# An antibody Fv against a Bacillota prophage protein

An arginine projects from a helix of the target, a prophage protein from Bacillota, and meets both chains of the starting antibody. All structures here are predicted, and every binding outcome is inferred from them rather than measured.

Target sequence: MLKTNKSITLTGYSIIENKQVAYMNATISTDGGNVGSVTRSIQNQELYNANKVEVRADMDAFDKQLYAIEDELVGGATSEA

Starting Fv: VH: EVQLVQSGAEVKKPGASVKVSCKASGYALTAHPLHWVRQAPGQGLEWIGGINPANGKTVYRRKFQGRVTMTADTSTSTVYMELSSLRSEDTAVYYCAREEFLMGLGVWGQGTLVTVSS VL: DVQVTQSPSSLSASVGDRVTITCRSSQSVQDEDGNELLSWYLHKPGKAPQLLIYEADVRESGVPDRFSGSGSGTDFTLTISSLQPEDFATYYCMQSNELPWTFGQGTKVEIK

This is the structural model for those sequences.
Amino acid sequence: MLKTNKSITLTGYSIIENKQVAYMNATISTDGGNVGSVTRSIQNQELYNANKVEVRADMDAFDKQLYAIEDELVGGATSEA
Amino acid sequence: EVQLVQSGAEVKKPGASVKVSCKASGYALTAHPLHWVRQAPGQGLEWIGGINPANGKTVYRRKFQGRVTMTADTSTSTVYMELSSLRSEDTAVYYCAREEFLMGLGVWGQGTLVTVSS
Amino acid sequence: DVQVTQSPSSLSASVGDRVTITCRSSQSVQDEDGNELLSWYLHKPGKAPQLLIYEADVRESGVPDRFSGSGSGTDFTLTISSLQPEDFATYYCMQSNELPWTFGQGTKVEIK
């Protein structure tokens, strides 16, 4: 009996001065479109402290991409951008 | 757009229970913890507890421990808060709010008035 | 539990005034990485609370720049540099460093 499980992993970085300042990672099951775990972490605290607004905007952009992928997998068009 | 939409106002008698819903849209429910905060008439904001919808883990303020249950239904993108053994002091507006990474509570539901009267 | 105390409990001010609200916690709200887990909210009757300031001094998107936050550790300040008629509200700080999360008791700002 063959059983399969498919998933998409979205990994993102906020890059400031050519350094990775924040890391975002999420897994979405393609079989059900369920978002599994979402991980966010600061990898360079000094650059984060100096650039919080930009790093936050990158996290928001990651979230938008994540939710667009989820919406496509559950068979619905995105209801709002 | 990210939205949290709560169920309508409730009127309850002392000793009853109430279950308030909070439906999330514009994001994946499992991506953020969700918290409940209330405000009784003439009082400040009071944190009740929170739930991580990704794993169902909950944390409650001690005064509500044993009377509050928070649950998540990822299939409907909805979190519930049930408060039992209601007292007149539980009359309040109940808010759900989404936890933002390092920001506290960035997105709030519109609030649900729960009135407890004899 | 972390006690969070705001001062003053209420104030009256005129349009254009500089308003300062303080928030003091019974222990540091700074996490292990140095993030100040203190946020400020605006709450008007009949409306949901609105996040104004996070991490002690960072303005949320869409919040006018007359609002600013400062402080570290246990002592924090919200400043409104030039009070506007729409700033009539109750303001709350909240610490989110330790469970249970705790709010200050609120500061009601009345405009004449």
């Amino acid at each position: 009996m063959l059983k399969t499980n498919k998933s998409i992993t979205l990994t993102g970085y906020s890059i400031i001065e050519n350094k990775q300042v924040a890391y975002m990672n999420a897994t979405i099951s393609t079989d059900g479109g369920n978002v599994g775990s979402v991980t966010r972490s600061i990898q360079n605290q000094e650059l984060y402290n100096a650039n919080k607004v930009e790093v936050r905007a990158d996290m928001d952009a990651f979230d938008k991409q994540l939710y667009a992928i989820e919406d496509e997998l559950v068979g619905g068009a995105t209801s709002e951008a | 757009e990210v939205q949290l939409v709560q169920s309508g106002a409730e009127v309850k008698k002392p000793g009853a229970s109430v279950k308030v819903s909070c439906k999330a849209s514009g994001y994946a429910l499992t991506a953020h913890p969700l918290h409940w905060v209330r405000q009784a008439p003439g009082q400040g904001l009071e944190w009740i507890g929170g739930i991580n919808p990704a794993n169902g883990k909950t944390v409650y303020r001690r005064k509500f421990q044993g009377r509050v249950t928070m649950t998540a239904d990822t299939s409907t993108s909805t979190v519930y808060m049930e408060l039992s053994s209601l007292r007149s002091e539980d009359t309040a507006v109940y808010y759900c709010a989404r936890e933002e990474f390092l920001m506290g509570l960035g997105v709030w539901g519109q609030g649900t008035l729960v009135t407890v009267s004899s | 539990d972390v006690q969070v105390t705001q001062s003053p409990s209420s104030l009256s001010a005129s349009v254009g005034d500089r308003v300062t609200i303080t928030c003091r916690s019974s222990q540091s709200v700074q996490d292990e990485d140095g993030n100040e887990l203190l946020s400020w909210y605006l709450h008007k009757p009949g409306k949901a609370p609105q996040l104004l300031i996070y991490e002690a001094d960072v303005r949320e998107s869409g919040v006018p720049d007359r609002f600013s936050g400062s402080g570290s550790g246990t002592d924090f300040t919200l400043t409104i540099s030039s009070l506007q008629p729409e700033d009539f509200a109750t303001y709350y700080c909240m610490q989110s460093n330790e469970l249970p999360w705790t709010f200050g008791q609120g500061t009601k700002v009345e405009i004449k």

H: and L: mark the heavy and light chains, and target residues have no prefix. Numbering is sequential along each chain, not by an antibody scheme. Each step mutates the baseline, the best design so far.

## CDR-H3 and CDR-L2 around Arg56

Step 1. Given H:M103E and L:E55Y, the model expects greatly diminished binding. In the baseline, H:Met103 rests against Arg56, while L:Glu55 forms salt bridges with Lys52 and Arg56 and a hydrogen bond with Tyr48. The variant has no reliable pose. Tyrosine cannot make those salt bridges, and the new heavy-chain glutamate apparently does not compensate.

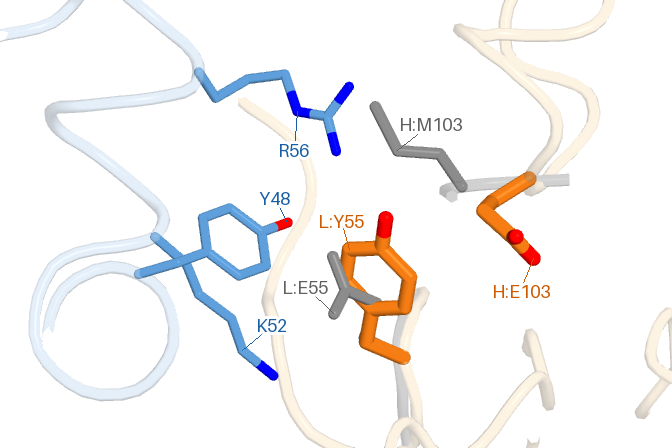
L:E55Y and H:M103E overlaid on the baseline pose, with old side chains gray, new ones orange, and target Tyr48, Lys52 and Arg56 blue. These views use one predicted model apiece and draw its polar contacts as dashes; only those that persist from model to model count as bonds in the text.

Step 2. In the variant with H:T30I, H:F101G and L:E55D, predicted binding is far weaker than in the baseline. The model cannot place it with confidence. Isoleucine lacks the hydroxyl that H:Thr30 offers the Val35 backbone, glycine removes the ring lying against Arg40, Ile42 and Met59, and aspartate shortens the acid's reach. Any of these could contribute.

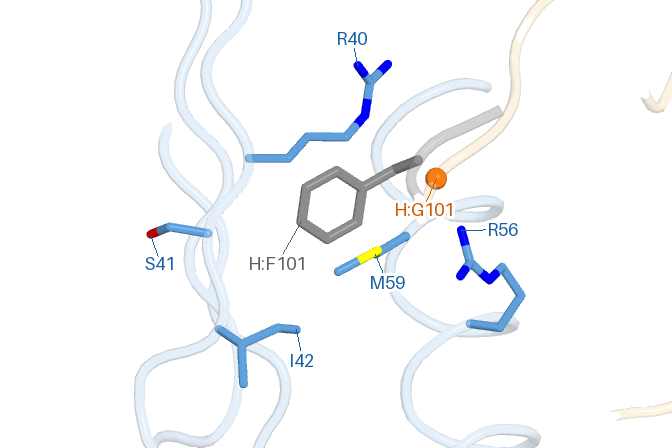
H:F101G overlaid on the baseline pose near Arg40, Ile42 and Met59.

Step 3. Between the baseline and the variant with H:L102Q and L:E55A, the better predicted binder is the baseline, by far. Both original residues touch Tyr48, and no dependable pose remains. Losing a hydrophobic contact and a carboxylate together plausibly undermines this patch.

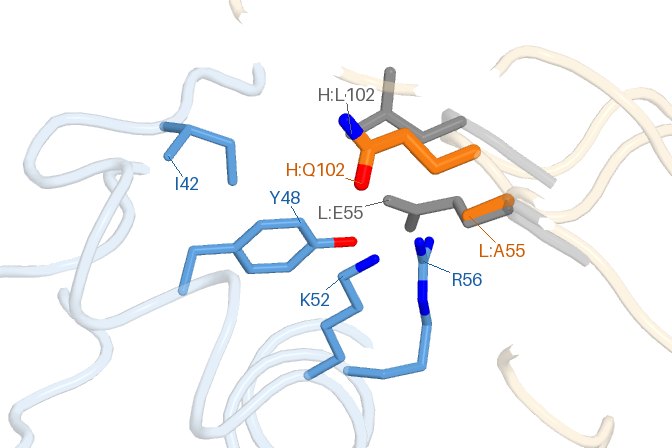
L:E55A and H:L102Q overlaid on the baseline pose near Tyr48, Lys52 and Arg56.

## CDR-H1 and the Val35 loop

Step 4. Given H:A28V and H:M103K, the model expects improved binding. H:Val28 keeps alanine's contacts with Val35 and Tyr67 and also reaches Glu70. H:Lys103 lies against Arg56 as methionine does, despite the like charge. Elsewhere, H:Ala54 gains Ser37 and H:Phe101 gains Ser41, while H:Ala31 leaves Val38, H:His32 loses its hydrogen bond to Arg40, and L:Glu55 loses its packing against Lys52 but keeps the salt bridge. Fuller packing by valine is a plausible cause, though the mutations are not separated. Both enter the baseline.

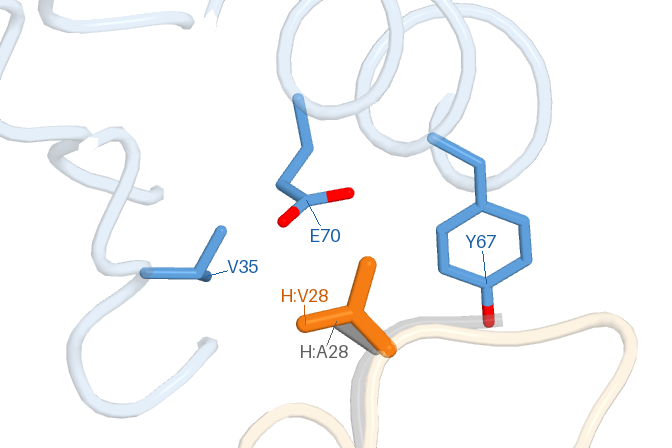
H:A28V beside Val35, Tyr67 and Glu70.

Step 5. With H:T30L, H:G106D and L:N35D, modelled binding is much weaker than in the baseline. Beforehand, H:Thr30 hydrogen-bonds to the Val35 backbone and L:Asn35 to Gln45, while H:Gly106 has no consistent contact. The variant finds no settled pose, perhaps because both hydrogen bonds are disturbed.

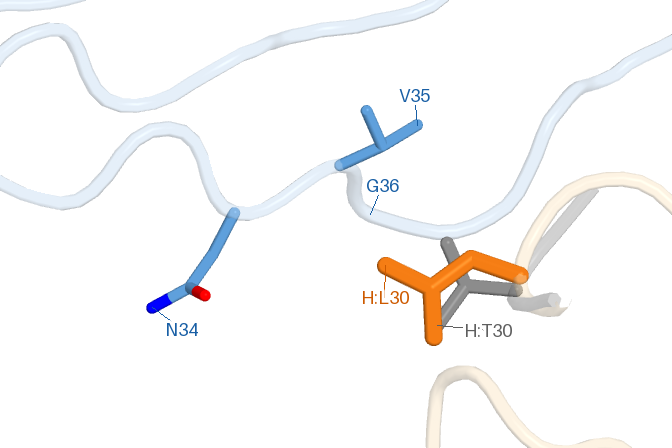
H:T30L overlaid on the baseline pose near Asn34, Val35 and Gly36.

## The Arg40 strand and its neighbouring helices

Step 6. Set against the variant with H:Y27W, H:F101Y and L:Y54R, the baseline is by far the better predicted binder. The original rings meet Tyr67, the Arg40 strand and Arg56, respectively, and the variant's placement is uncertain. An arginine replacing L:Tyr54 could repel Arg56, although the two enlarged rings may also matter.

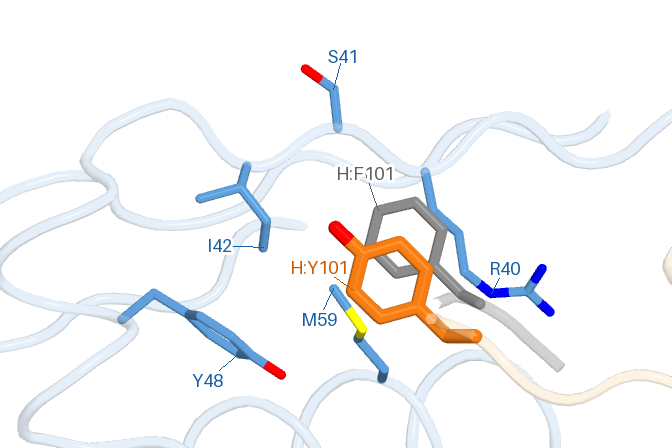
H:F101Y beside Arg40, Ile42, Tyr48 and Met59.

Step 7. Given H:F101V and L:E55Y, expected binding falls sharply. No trustworthy pose emerges. Valine is hydrophobic but probably too short to span Arg40, Ser41, Ile42 and Met59, and the acid that pairs with Lys52 and Arg56 is gone again.

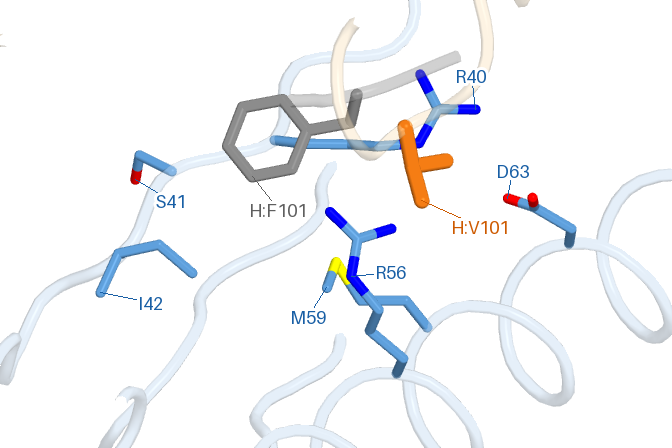
H:F101V overlaid on the baseline pose near Arg40, Ile42 and Met59.

Step 8. In the variant with H:A31N and L:E55Y, predicted binding is weaker than in the baseline. The antibody adopts a different pose. Whereas the H:Ala31 backbone bonds to Arg40, H:Asn31 touches Ile28 and Ser29 and bonds to the Ser29 backbone. L:Tyr55 packs against and hydrogen-bonds to Arg40, away from Tyr48, Lys52 and Arg56. These contacts seem a poor exchange for the salt bridges.

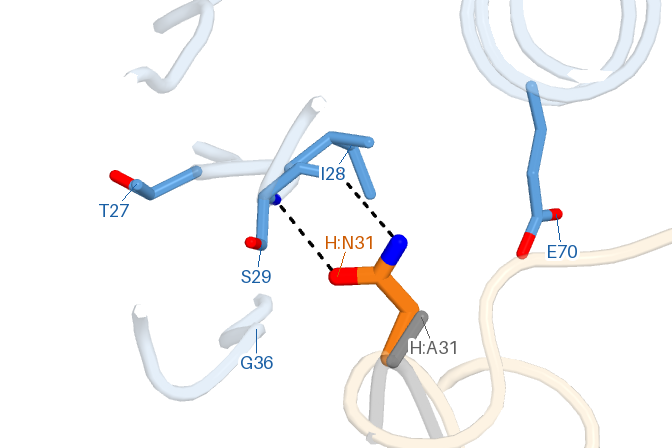
H:A31N near Ile28 and Ser29, with the old binder overlaid on the new pose.

Step 9. Of the baseline and the variant with H:Y27F and H:F101Y, neither is clearly the better predicted binder. H:Phe27 still touches Tyr67. H:Tyr101 retains phenylalanine's contacts and adds a hydrogen bond to the Ile42 backbone, and H:Arg98 gains one to Tyr67. The extra bonds bring no evident benefit, and the baseline stays. Since tyrosine fits here, the loss in step 6 more likely involves H:Y27W or L:Y54R.

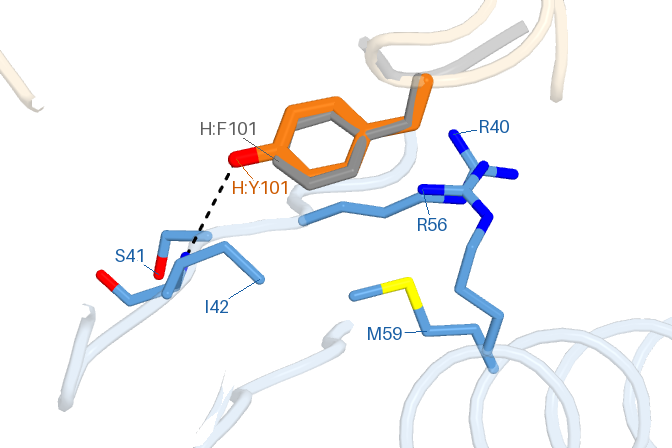
H:F101Y beside Arg40, Ile42, Arg56 and Met59.

Step 10. Given H:F101N and L:Y54R, the model expects much poorer binding. It offers no firm pose. A small polar amide replaces the ring against Ile42 and Met59, and a positive charge replaces the ring against Arg56. Both look chemically ill-suited.

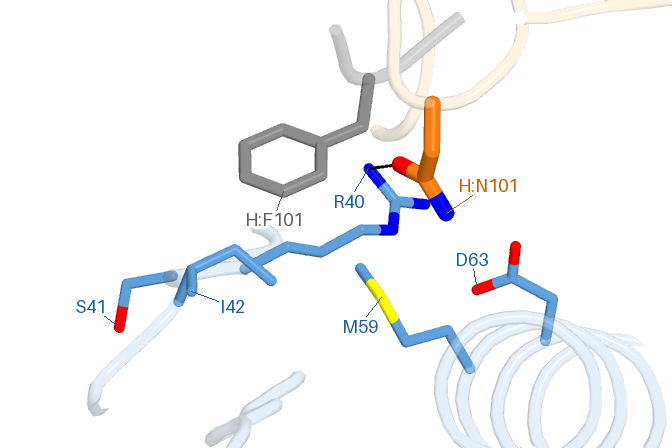
H:F101N beside Arg40, Ile42, Met59 and Asp63.

## The CDR-H1 and CDR-L1 flanks

Step 11. With H:T30L and H:P33Y, computed binding is weaker than in the baseline. H:Leu30 touches Gly36 but gives up threonine's hydrogen bond to Val35, and neither residue at heavy position 33 makes steady contact. H:Val28 also loses Val35, and H:Ala54 loses Ser37, suggesting a looser hold on this target loop.

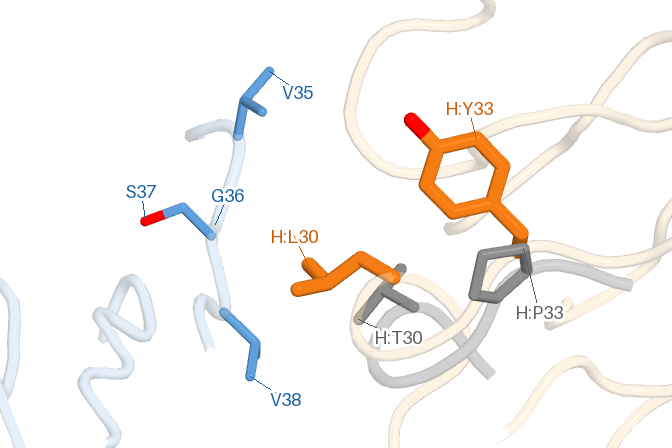
H:T30L and H:P33Y with Val35, Gly36, Ser37 and Val38.

Step 12. Between the baseline and the variant with H:V28T and L:N35M, the prediction strongly favors the baseline. H:Thr28 keeps valine's contacts and adds a hydrogen bond to Glu70. L:Met35 trades the hydrogen bond to Gln45 for packing against Ile42, Gln45 and Tyr48. That lost bond may matter, but the contacts do not explain so large a drop.

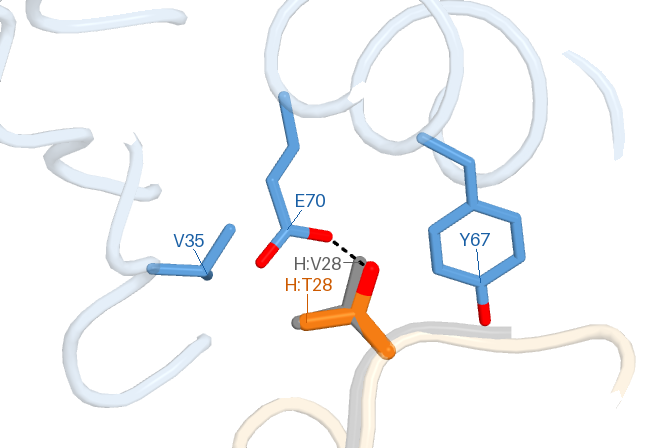
H:V28T beside Val35, Tyr67 and Glu70.

Step 13. Given H:V28I, H:L102F and L:D57P, expected binding is greatly diminished. The variant cannot be placed reliably. Larger side chains might crowd Val35 and Tyr67 at one end and Tyr48 at the other. Proline might also distort CDR-L2, where L:Asp57 only grazes Lys52.

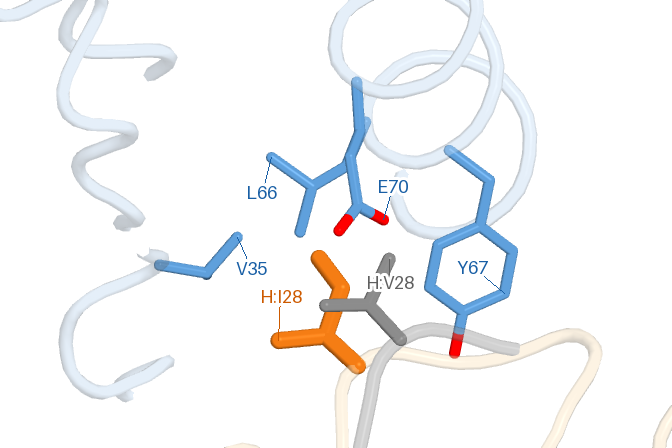
H:V28I beside Val35, Leu66, Tyr67 and Glu70.

Step 14. In the variant with H:F101S and L:D33P, predicted binding is far weaker than in the baseline. The pose is unresolved. Serine is unlikely to fill phenylalanine's place against Ile42 and Met59, and proline may reshape the loop where L:Asp33 meets Gln45.

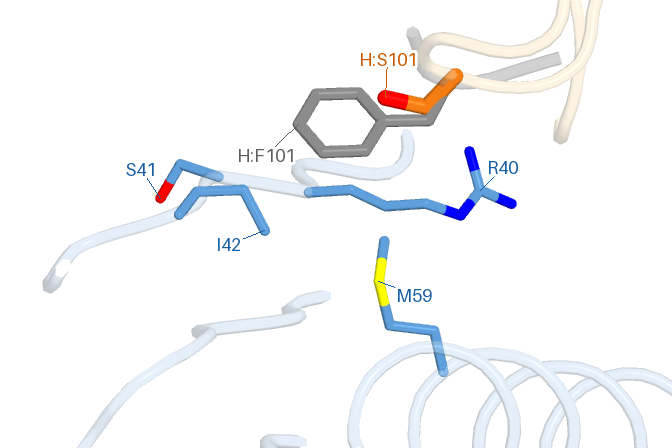
H:F101S beside Arg40, Ser41, Ile42 and Met59.

Step 15. Of the baseline and the variant with H:K57D, L:D33N and L:L99Y, the better predicted binder is the variant, by far. L:Asn33 merely brushes Gln45, which aspartate packs against, and the other two positions make no steady contact before or after. Elsewhere, H:His32 gains hydrogen bonds to Arg40 and Asp63 and H:Val28 reaches Leu66, while H:Tyr27 loses Tyr67 and H:Phe101 loses Ser41. The mutated residues' own contacts do not explain the gain, which may reflect an indirect reseating of CDR-H1. All three mutations are carried forward.

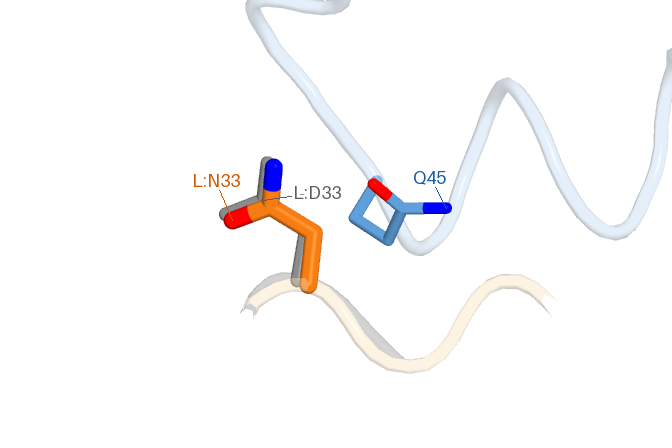
L:D33N beside Gln45.

## The charged patches at Lys52 and Arg40

Step 16. Given L:Y54Q, L:E55Y and L:V58E, the model expects severely reduced binding. No convincing pose forms. The mutations remove the ring against Arg56, the acid that bridges Lys52 and Arg56, and the valine against Lys52. A glutamate at light position 58 apparently cannot make up for these losses.

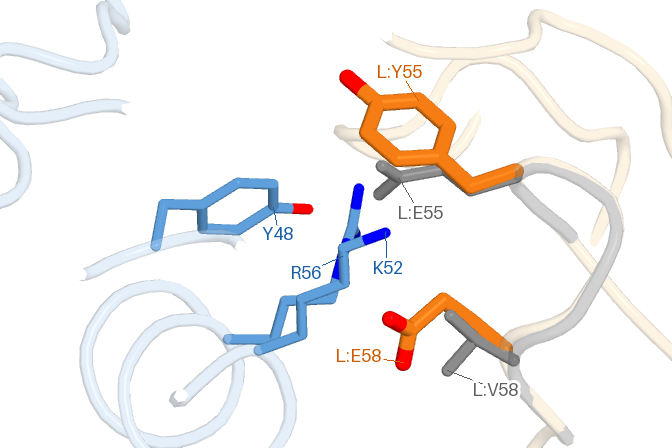
L:E55Y and L:V58E overlaid on the baseline pose near Tyr48, Lys52 and Arg56.

Step 17. With H:G26L, H:A31E and L:E55V, modelled binding is much weaker than in the baseline. Beforehand, H:Gly26 just skims Tyr67 and the H:Ala31 backbone bonds to Arg40. The variant has no clear placement. Valine cannot form the L:Glu55 salt bridges, and added bulk in CDR-H1 may compound the loss.

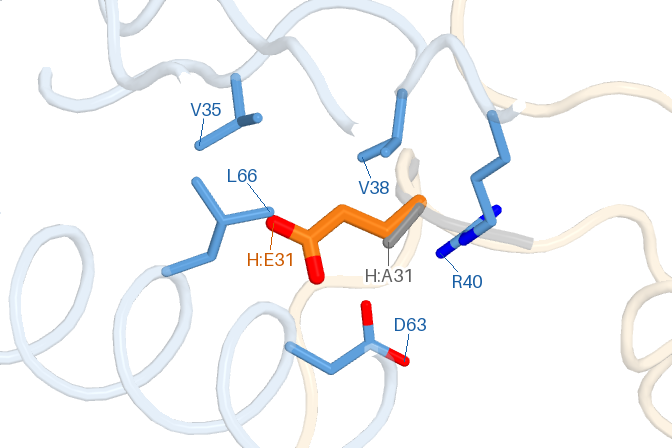
H:A31E overlaid on the baseline pose near Val38, Arg40 and Asp63.

## The whole interface

The best design is that of step 15, carrying H:A28V, H:K57D, H:M103K, L:D33N and L:L99Y. It is predicted to bind far better than the start, with moderate confidence in the modelled interface.

Final Fv: VH: EVQLVQSGAEVKKPGASVKVSCKASGYVLTAHPLHWVRQAPGQGLEWIGGINPANGDTVYRRKFQGRVTMTADTSTSTVYMELSSLRSEDTAVYYCAREEFLKGLGVWGQGTLVTVSS VL: DVQVTQSPSSLSASVGDRVTITCRSSQSVQDENGNELLSWYLHKPGKAPQLLIYEADVRESGVPDRFSGSGSGTDFTLTISSLQPEDFATYYCMQSNEYPWTFGQGTKVEIK

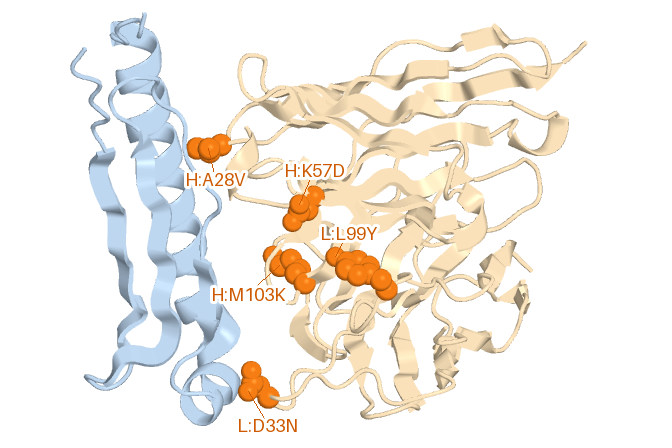
The final complex, with the target pale blue, the binder pale orange, and side chains that differ from the start as orange spheres.

Every step combines mutations, so preferences at single positions are inferences. At the core, the predictions favor L:Glu55 facing Tyr48, Lys52 and Arg56, and an aromatic ring, phenylalanine or tyrosine, at heavy position 101 against Arg40, Ile42 and Met59. H:Leu102 on Tyr48 and L:Tyr54 on Arg56 supply the surrounding packing.

On the flanks, they favor a compact hydrophobic side chain such as H:Val28 among Val35, Leu66 and Tyr67, with hydrogen-bonding side chains at H:Thr30, H:His32 and L:Asn35. They disfavor variants that replace L:Glu55, shrink H:Phe101, make H:Thr30 hydrophobic, put arginine in place of L:Tyr54, or introduce proline at L:Asp33 or L:Asp57.